A nanobody against an ABM domain-containing protein

The starting design is a nanobody that lays its CDR3 along a strand of the target, an ABM domain-containing protein from Planctomycetia, while its other loops and framework cover an adjoining helical patch. Nothing here is measured: all structures and binding effects are computational predictions.

Target: MICLAVTFVIKPASEDRAADCFRRLMEHSQSEPGCRMYLFHRCPTDPRKFFVYEQYDDEDALQAHNNSAHYAHYVRQELPPLVESVDLEKYVPL

Starting nanobody, numbered sequentially: QVQLQESGGGLVQPGGSLRLSCSASGSIFRNSDIGWYRQALGKQRELVANITTGGSTIYIDSVKGRFTISRDNAKNMVYLQMNSLKPEDTAVYFCNAWFDRGADRSRMKNYWGQGTQVTVSS

Predicted complex (target, then binder):
Amino acid sequence: MICLAVTFVIKPASEDRAADCFRRLMEHSQSEPGCRMYLFHRCPTDPRKFFVYEQYDDEDALQAHNNSAHYAHYVRQELPPLVESVDLEKYVPL
Amino acid sequence: QVQLQESGGGLVQPGGSLRLSCSASGSIFRNSDIGWYRQALGKQRELVANITTGGSTIYIDSVKGRFTISRDNAKNMVYLQMNSLKPEDTAVYFCNAWFDRGADRSRMKNYWGQGTQVTVSS
């Protein structure tokens, strides 16, 4: 099982557009057979800060997500003009 | 110094070719998926092509078969070869450094170049 913790900091004035993109990305990602967890969070004290926790069965499931049409549309096309920075770490479950 | 710099834009006739270049600092280059985006007057910035640190490429449908993205890791350069140019390709083209999704750890700003104008006109 592969776990990802990803934090996005969004450019000022783009937060609501980014939230819409994240919500749609989450809905599609949760339908993937190999995706066990995909949950976006919005920081309650910083409106520009969003966090996603992701879990995949294995590397093949992770690559299926990365190669999906919804990943290409939201992460490669819609999000880059909205995002200031990203912090990504991979984990394994205890 | 600027973290990303584009060059190679210009005026070209329909059917012509241009080669855009994007230079990056070594640390940005090694840790980034590099993309070309374009923004036509009055429109939102859109993806054109992207190349991952591993060399995998993505193109939007309107440029497939006409544009080629490539990276030269020794020179910290990414190129966009644009062939069979159409008036619809007229835009400011921006280089982007986007986090490496395949890394075990990635912490970086999303970097953009200043843009280079491409004009396709008879």
């Amino acid at each position: 099982m592969i776990c990802l913790a990803v934090t996005f900091v969004i450019k000022p004035a783009s937060e609501d557009r980014a939230a819409d993109c994240f919500r749609r990305l989450m809905e599609h990602s949760q339908s993937e057979p190999g995706c066990r967890m995909y949950l976006f969070h919005r920081c309650p004290t910083d409106p520009r800060k969003f966090f996603v926790y992701e879990q995949y069965d294995d590397e093949d499931a992770l690559q299926a997500h990365n190669n999906s049409a919804h990943y290409a549309h939201y992460v490669r096309q819609e999000l880059p003009p909205l995002v200031e920075s990203v912090d990504l770490e991979k984990y394994v479950p205890l | 110094q600027v973290q990303l710099q584009e060059s190679g834009g210009g005026l070209v006739q329909p059917g012509g070719s241009l080669r855009l270049s994007c230079s990056a600092s070594g640390s940005i280059f090694r840790n980034s998926d590099i993309g070309w985006y374009r923004q036509a007057l009055g429109k939102q910035r859109e993806l054109v092509a992207n190349i991952t640190t591993g060399g995998s490429t993505i193109y939007i449908d309107s440029v497939k078969g006409r544009f080629t993205i490539s990276r030269d890791n020794a020179k910290n350069m990414v190129y966009l070869q644009m062939n069979s140019l159409k008036p619809e390709d007229t835009a400011v083209y921006f280089c982007n450094a986007w986090f490496d999704r395949g890394a075990d750890r990635s912490r970086m700003k999303n970097y953009w170049g200043q843009g280079t104008q491409v004009t396709v006109s008879s």

Binder D104, S106, M108 and N110 pair backbone to backbone with target K90, L88, V86 and E84. Binder W98 and F99 cover hydrophobic residues beside this strand, and D33, R101 and R105 form salt bridges. Each design modifies the template, the best sequence so far.

The first substitution is S106→G, at a serine paired with the backbone of target L88. It comes out behind in the prediction. Glycine keeps that hydrogen bond, but binder R105 loses its salt bridge to target D87, perhaps because the loop is more flexible.

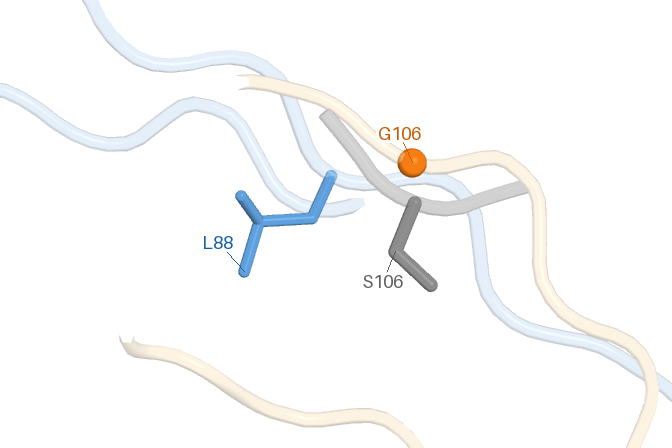
S106→G beside target L88, with the old side chain gray, the new orange and target residues blue. Dashes in these pictures mark polar contacts in a single prediction; the text goes by what most predictions agree on, which may be fewer bonds.

R107→K changes an arginine resting against target D87. Predicted binding is essentially unchanged. Lysine lies against the same aspartate, so either long, positive side chain seems to serve. The template keeps arginine.

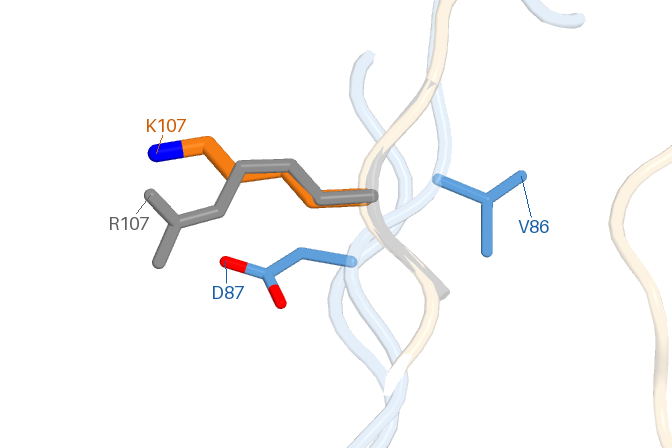
R107→K with target V86 and D87.

R105→Y replaces the arginine bridging target D87 and E89. Predicted binding is greatly reduced. Tyrosine finds no lasting contact, and binder D104 and S106 lose their backbone bonds to the strand. The bulky ring probably disrupts the pairing around it.

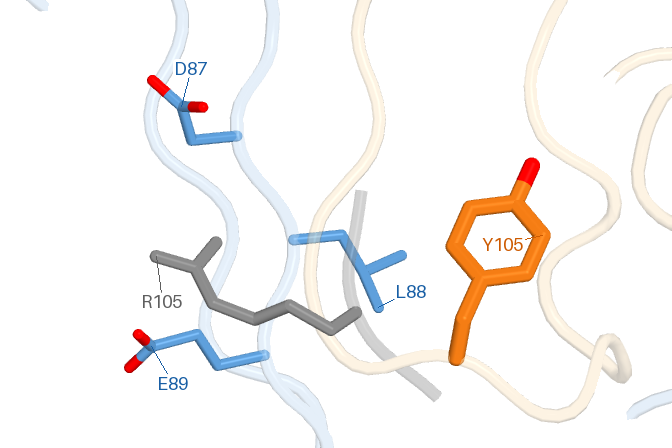
R105→Y with target D87, L88 and E89.

F99→L/R105→S alters that same arginine and the ring covering target V86 and L88. This design comes out far behind in the prediction. Leucine retains only L88, serine lies against target K90, and three backbone hydrogen bonds from the loop disappear. The loop seems to lose its seating, though neither substitution can be blamed alone.

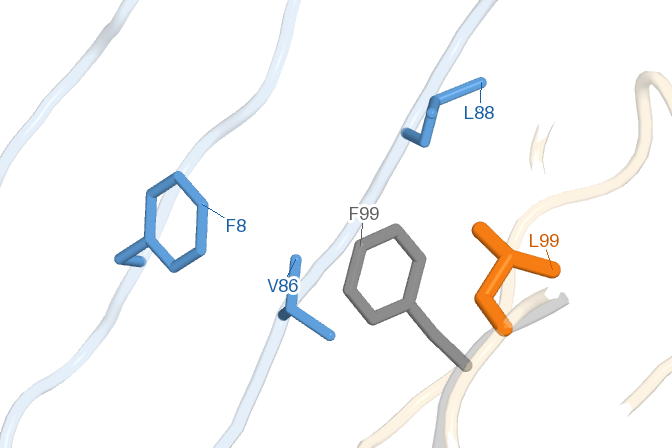
F99→L with target F8, V86 and L88.

D33→R reverses the charge of the CDR1 residue paired with target R76, and is predicted to weaken binding. The new arginine reaches the backbone of target V75 but sits close to R76, while binder F99 loses its packing. Repulsion in place of a salt bridge is the likely cost.

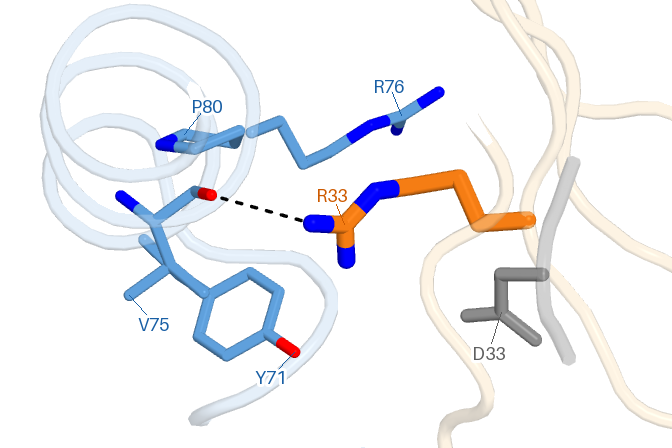
D33→R with target Y71, V75, R76 and P80.

In S106→R/K109→H, the original serine pairs with target L88 and the lysine grazes target E84 and S85. The combination is predicted to be harmful. Both new residues make only glancing contact, and the backbone bonds at binder positions 104 and 106 go, which may explain the result.

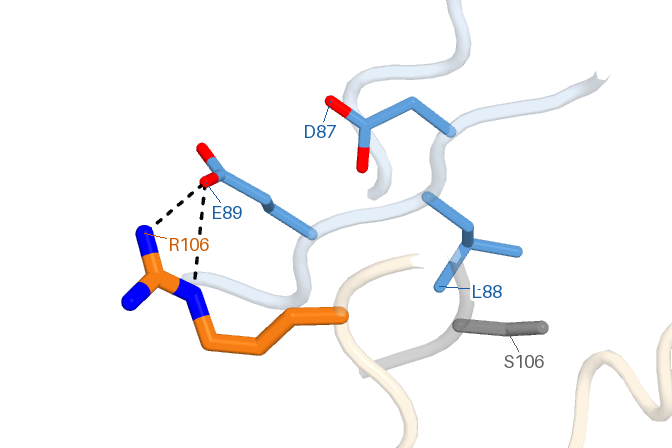
S106→R with target D87, L88 and E89.

D33→E lengthens the acid facing target R76 by one methylene. It is predicted to bind better and becomes the template. The salt bridge persists, binder F99 adds contacts with target F8 and V75, and binder R101 gains a backbone bond to target K90. The extra reach may let CDR3 settle more closely.

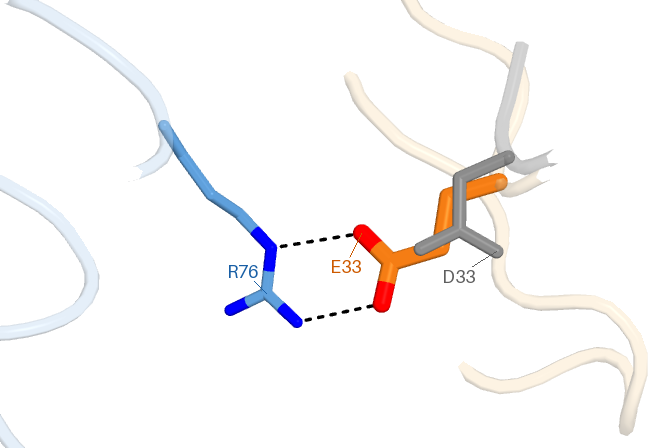
D33→E with target R76.

R101→Y/S106→G changes the serine opposite target L88 and an arginine that bridges to target E54 and hydrogen bonds to N66. Predicted binding is reduced. Tyrosine hydrogen bonds to E54 and nestles among target L4, L62, H65 and Y71, while glycine loses the L88 pairing. That packing apparently cannot offset the combined losses.

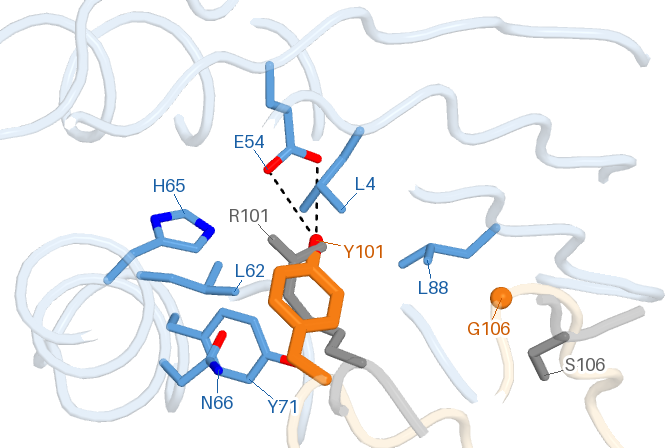
R101→Y/S106→G with target L4, E54, L62, H65, N66, Y71 and L88.

R105→S, now alone, removes the arginine paired with target D87 and E89. It is predicted to be harmless, though it is not carried forward. Serine still touches E89 and the flanking strand pairing survives, suggesting that these salt bridges are dispensable in this template.

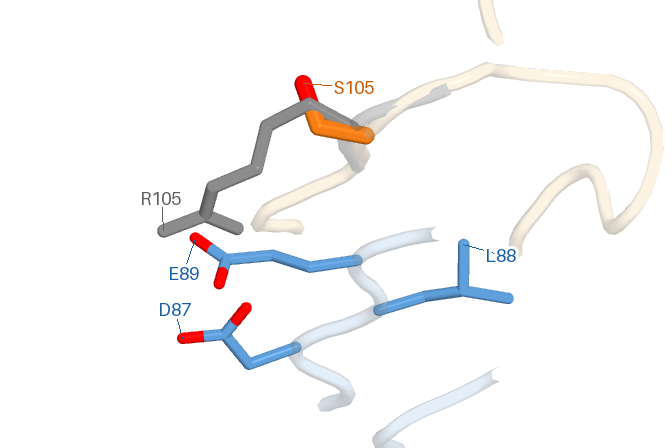
R105→S with target D87, L88 and E89.

I58→L/S106→T changes an isoleucine lying against target R76 and the serine paired with target L88. The design comes out level in the prediction, and the template stays. Leucine only brushes target A72 and R76, while threonine preserves the backbone bond, so both positions seem to tolerate conservative changes.

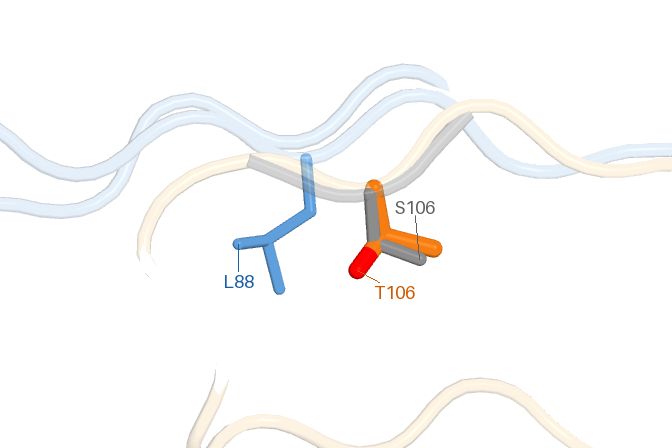
S106→T with target L88.

R101→F/R105→N removes the arginines that reach target E54, D87 and E89. It is predicted to bind worse. Phenylalanine lies instead against target F8, V75, V86 and L88, and asparagine hardly engages the strand. Since serine is tolerated at 105, losing the polar contacts of binder R101 is a plausible cause, though asparagine may contribute.

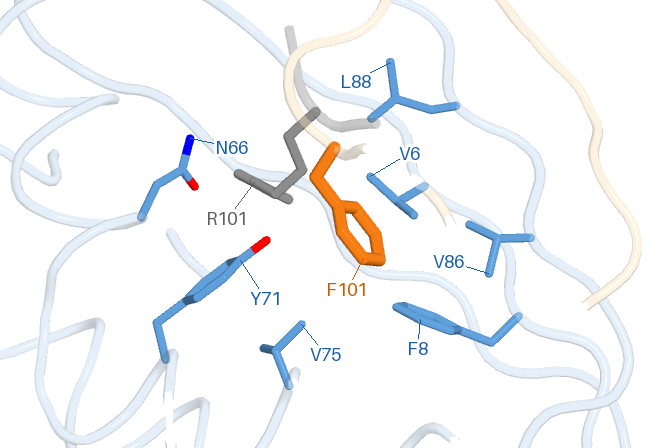
R101→F with target F8, N66, Y71, V75, V86 and L88.

T52→G/N110→V replaces a threonine skimming target R76 and an asparagine that hydrogen bonds to the backbone of target P80 and V83. The pair comes out ahead in the prediction, and both enter the template. Glycine makes no stable contact, while valine packs against target V83 and E84 and keeps the E84 backbone bond. Nonpolar packing may suit this spot.

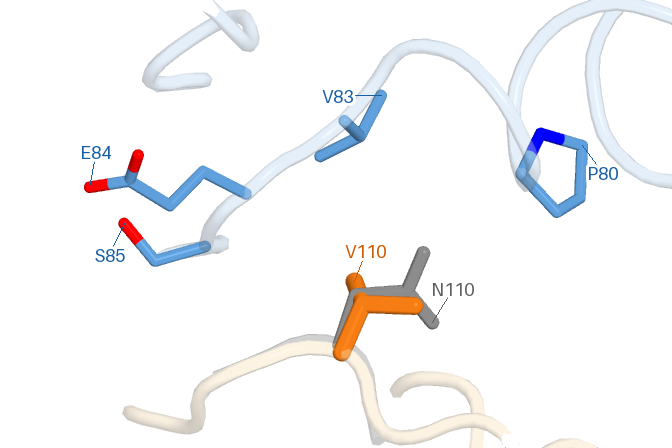
N110→V with target P80, V83, E84 and S85.

V110→N takes that valine off target V83 and E84, leaving binder G52 in place. Predicted binding is reduced, although asparagine recovers its hydrogen bonds. This isolates a benefit from valine, perhaps because asparagine's bonds scarcely repay the cost of shedding water.

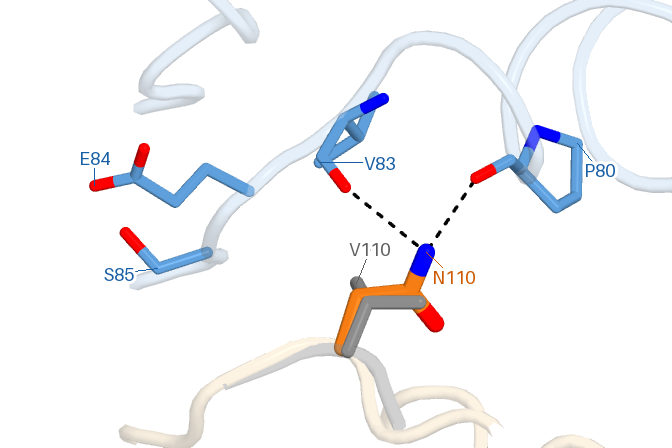
V110→N with target P80, V83, E84 and S85.

S106→I/V110→N combines the same reversion with a change to the serine opposite target L88. It is predicted to weaken binding sharply. Isoleucine keeps the backbone bond and packs against L88, but binder R45 and L47 lose their backbone bonds to target Q77. Isoleucine seems to add to the penalty in this setting, for reasons its local contacts do not reveal.

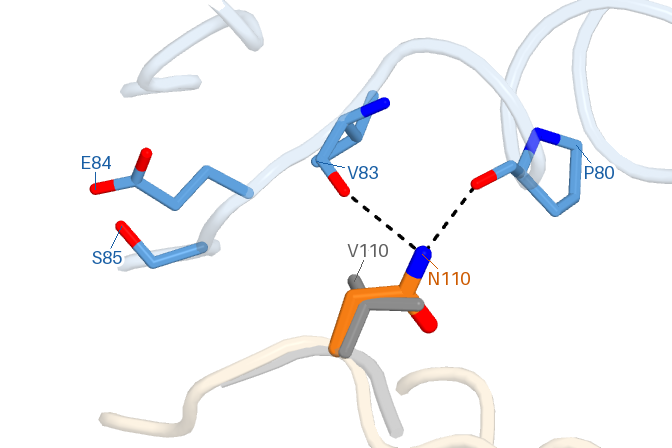
V110→N beside target P80, V83, E84 and S85.

A103→V/V110→N again removes the valine from target V83 and E84, and enlarges an alanine at the fringe of target L88 and K90. This design falls behind in the prediction. Binder V103 remains peripheral and G102 loses its bond to target K90. The reversion alone could account for the outcome.

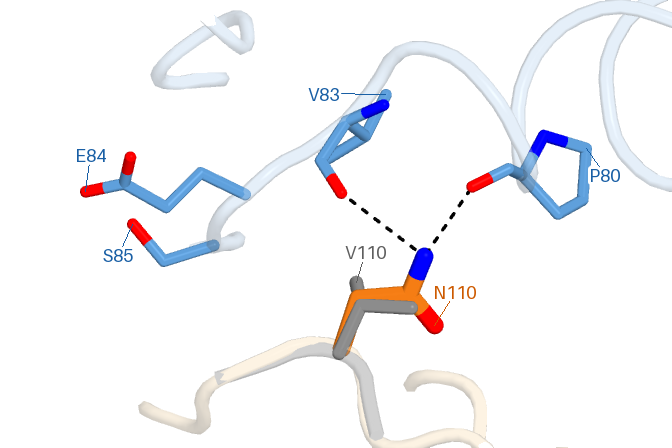
V110→N near target P80, V83, E84 and S85.

F99→P/S106→I replaces the ring spanning target F8, V75, V86 and L88, along with the serine paired with L88. Predicted binding is improved, and both substitutions join the template. Proline touches only V86, but binder W98 picks up F8 and V86, and isoleucine covers L88. Proline may stiffen the loop while these residues take over the packing, though its effect is never tested alone.

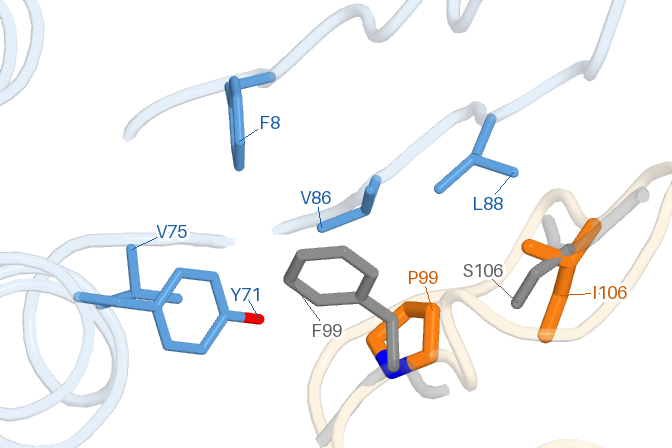
F99→P/S106→I with target F8, Y71, V75, V86 and L88.

I106→V/V110→I shrinks the side chain on target L88 and enlarges the one on target V83 and E84. Predicted binding is about the same, so the template stands. Both backbone bonds persist, and a new contact from binder I110 to target V86 may balance the packing lost at L88.

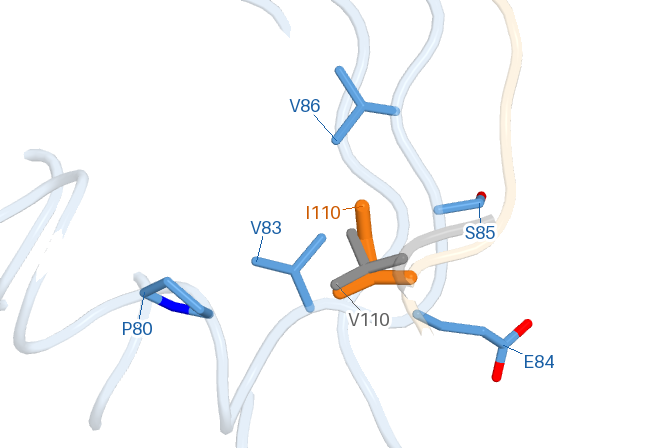
V110→I with target P80, V83, E84, S85 and V86.

The best design carries D33→E/T52→G/F99→P/S106→I/N110→V. It is predicted to bind far better than the start, with a confidently modelled interface.

Final sequence: QVQLQESGGGLVQPGGSLRLSCSASGSIFRNSEIGWYRQALGKQRELVANIGTGGSTIYIDSVKGRFTISRDNAKNMVYLQMNSLKPEDTAVYFCNAWPDRGADRIRMKVYWGQGTQVTVSS

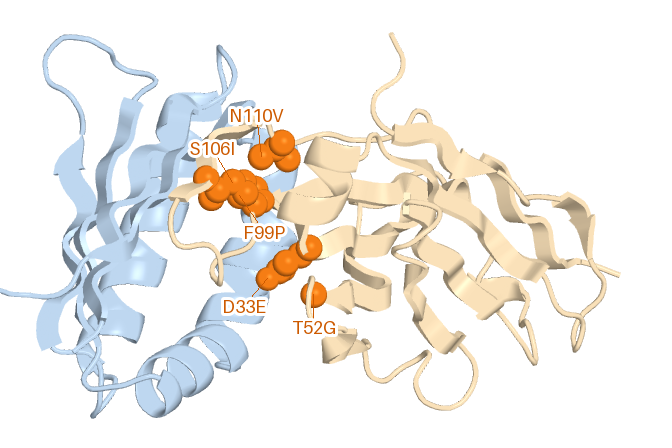
The final complex, target pale blue and binder pale orange, with side chains that differ from the start as orange spheres.

Against this target, the predictions favor a CDR3 whose backbone pairs with the strand from E84 to K90, through binder positions 104, 106, 108 and 110. They favor a branched hydrophobic residue at 110 against target V83, glutamate at 33 for target R76, and keeping binder W98 on the hydrophobic patch and R101 near target E54 and N66. Isoleucine at 106 is favored together with proline at 99, but is not shown to help alone. The things to avoid are positive charge at 33, tyrosine at 105, glycine at 106, and combinations that break the strand pairing, even when they add side-chain contacts.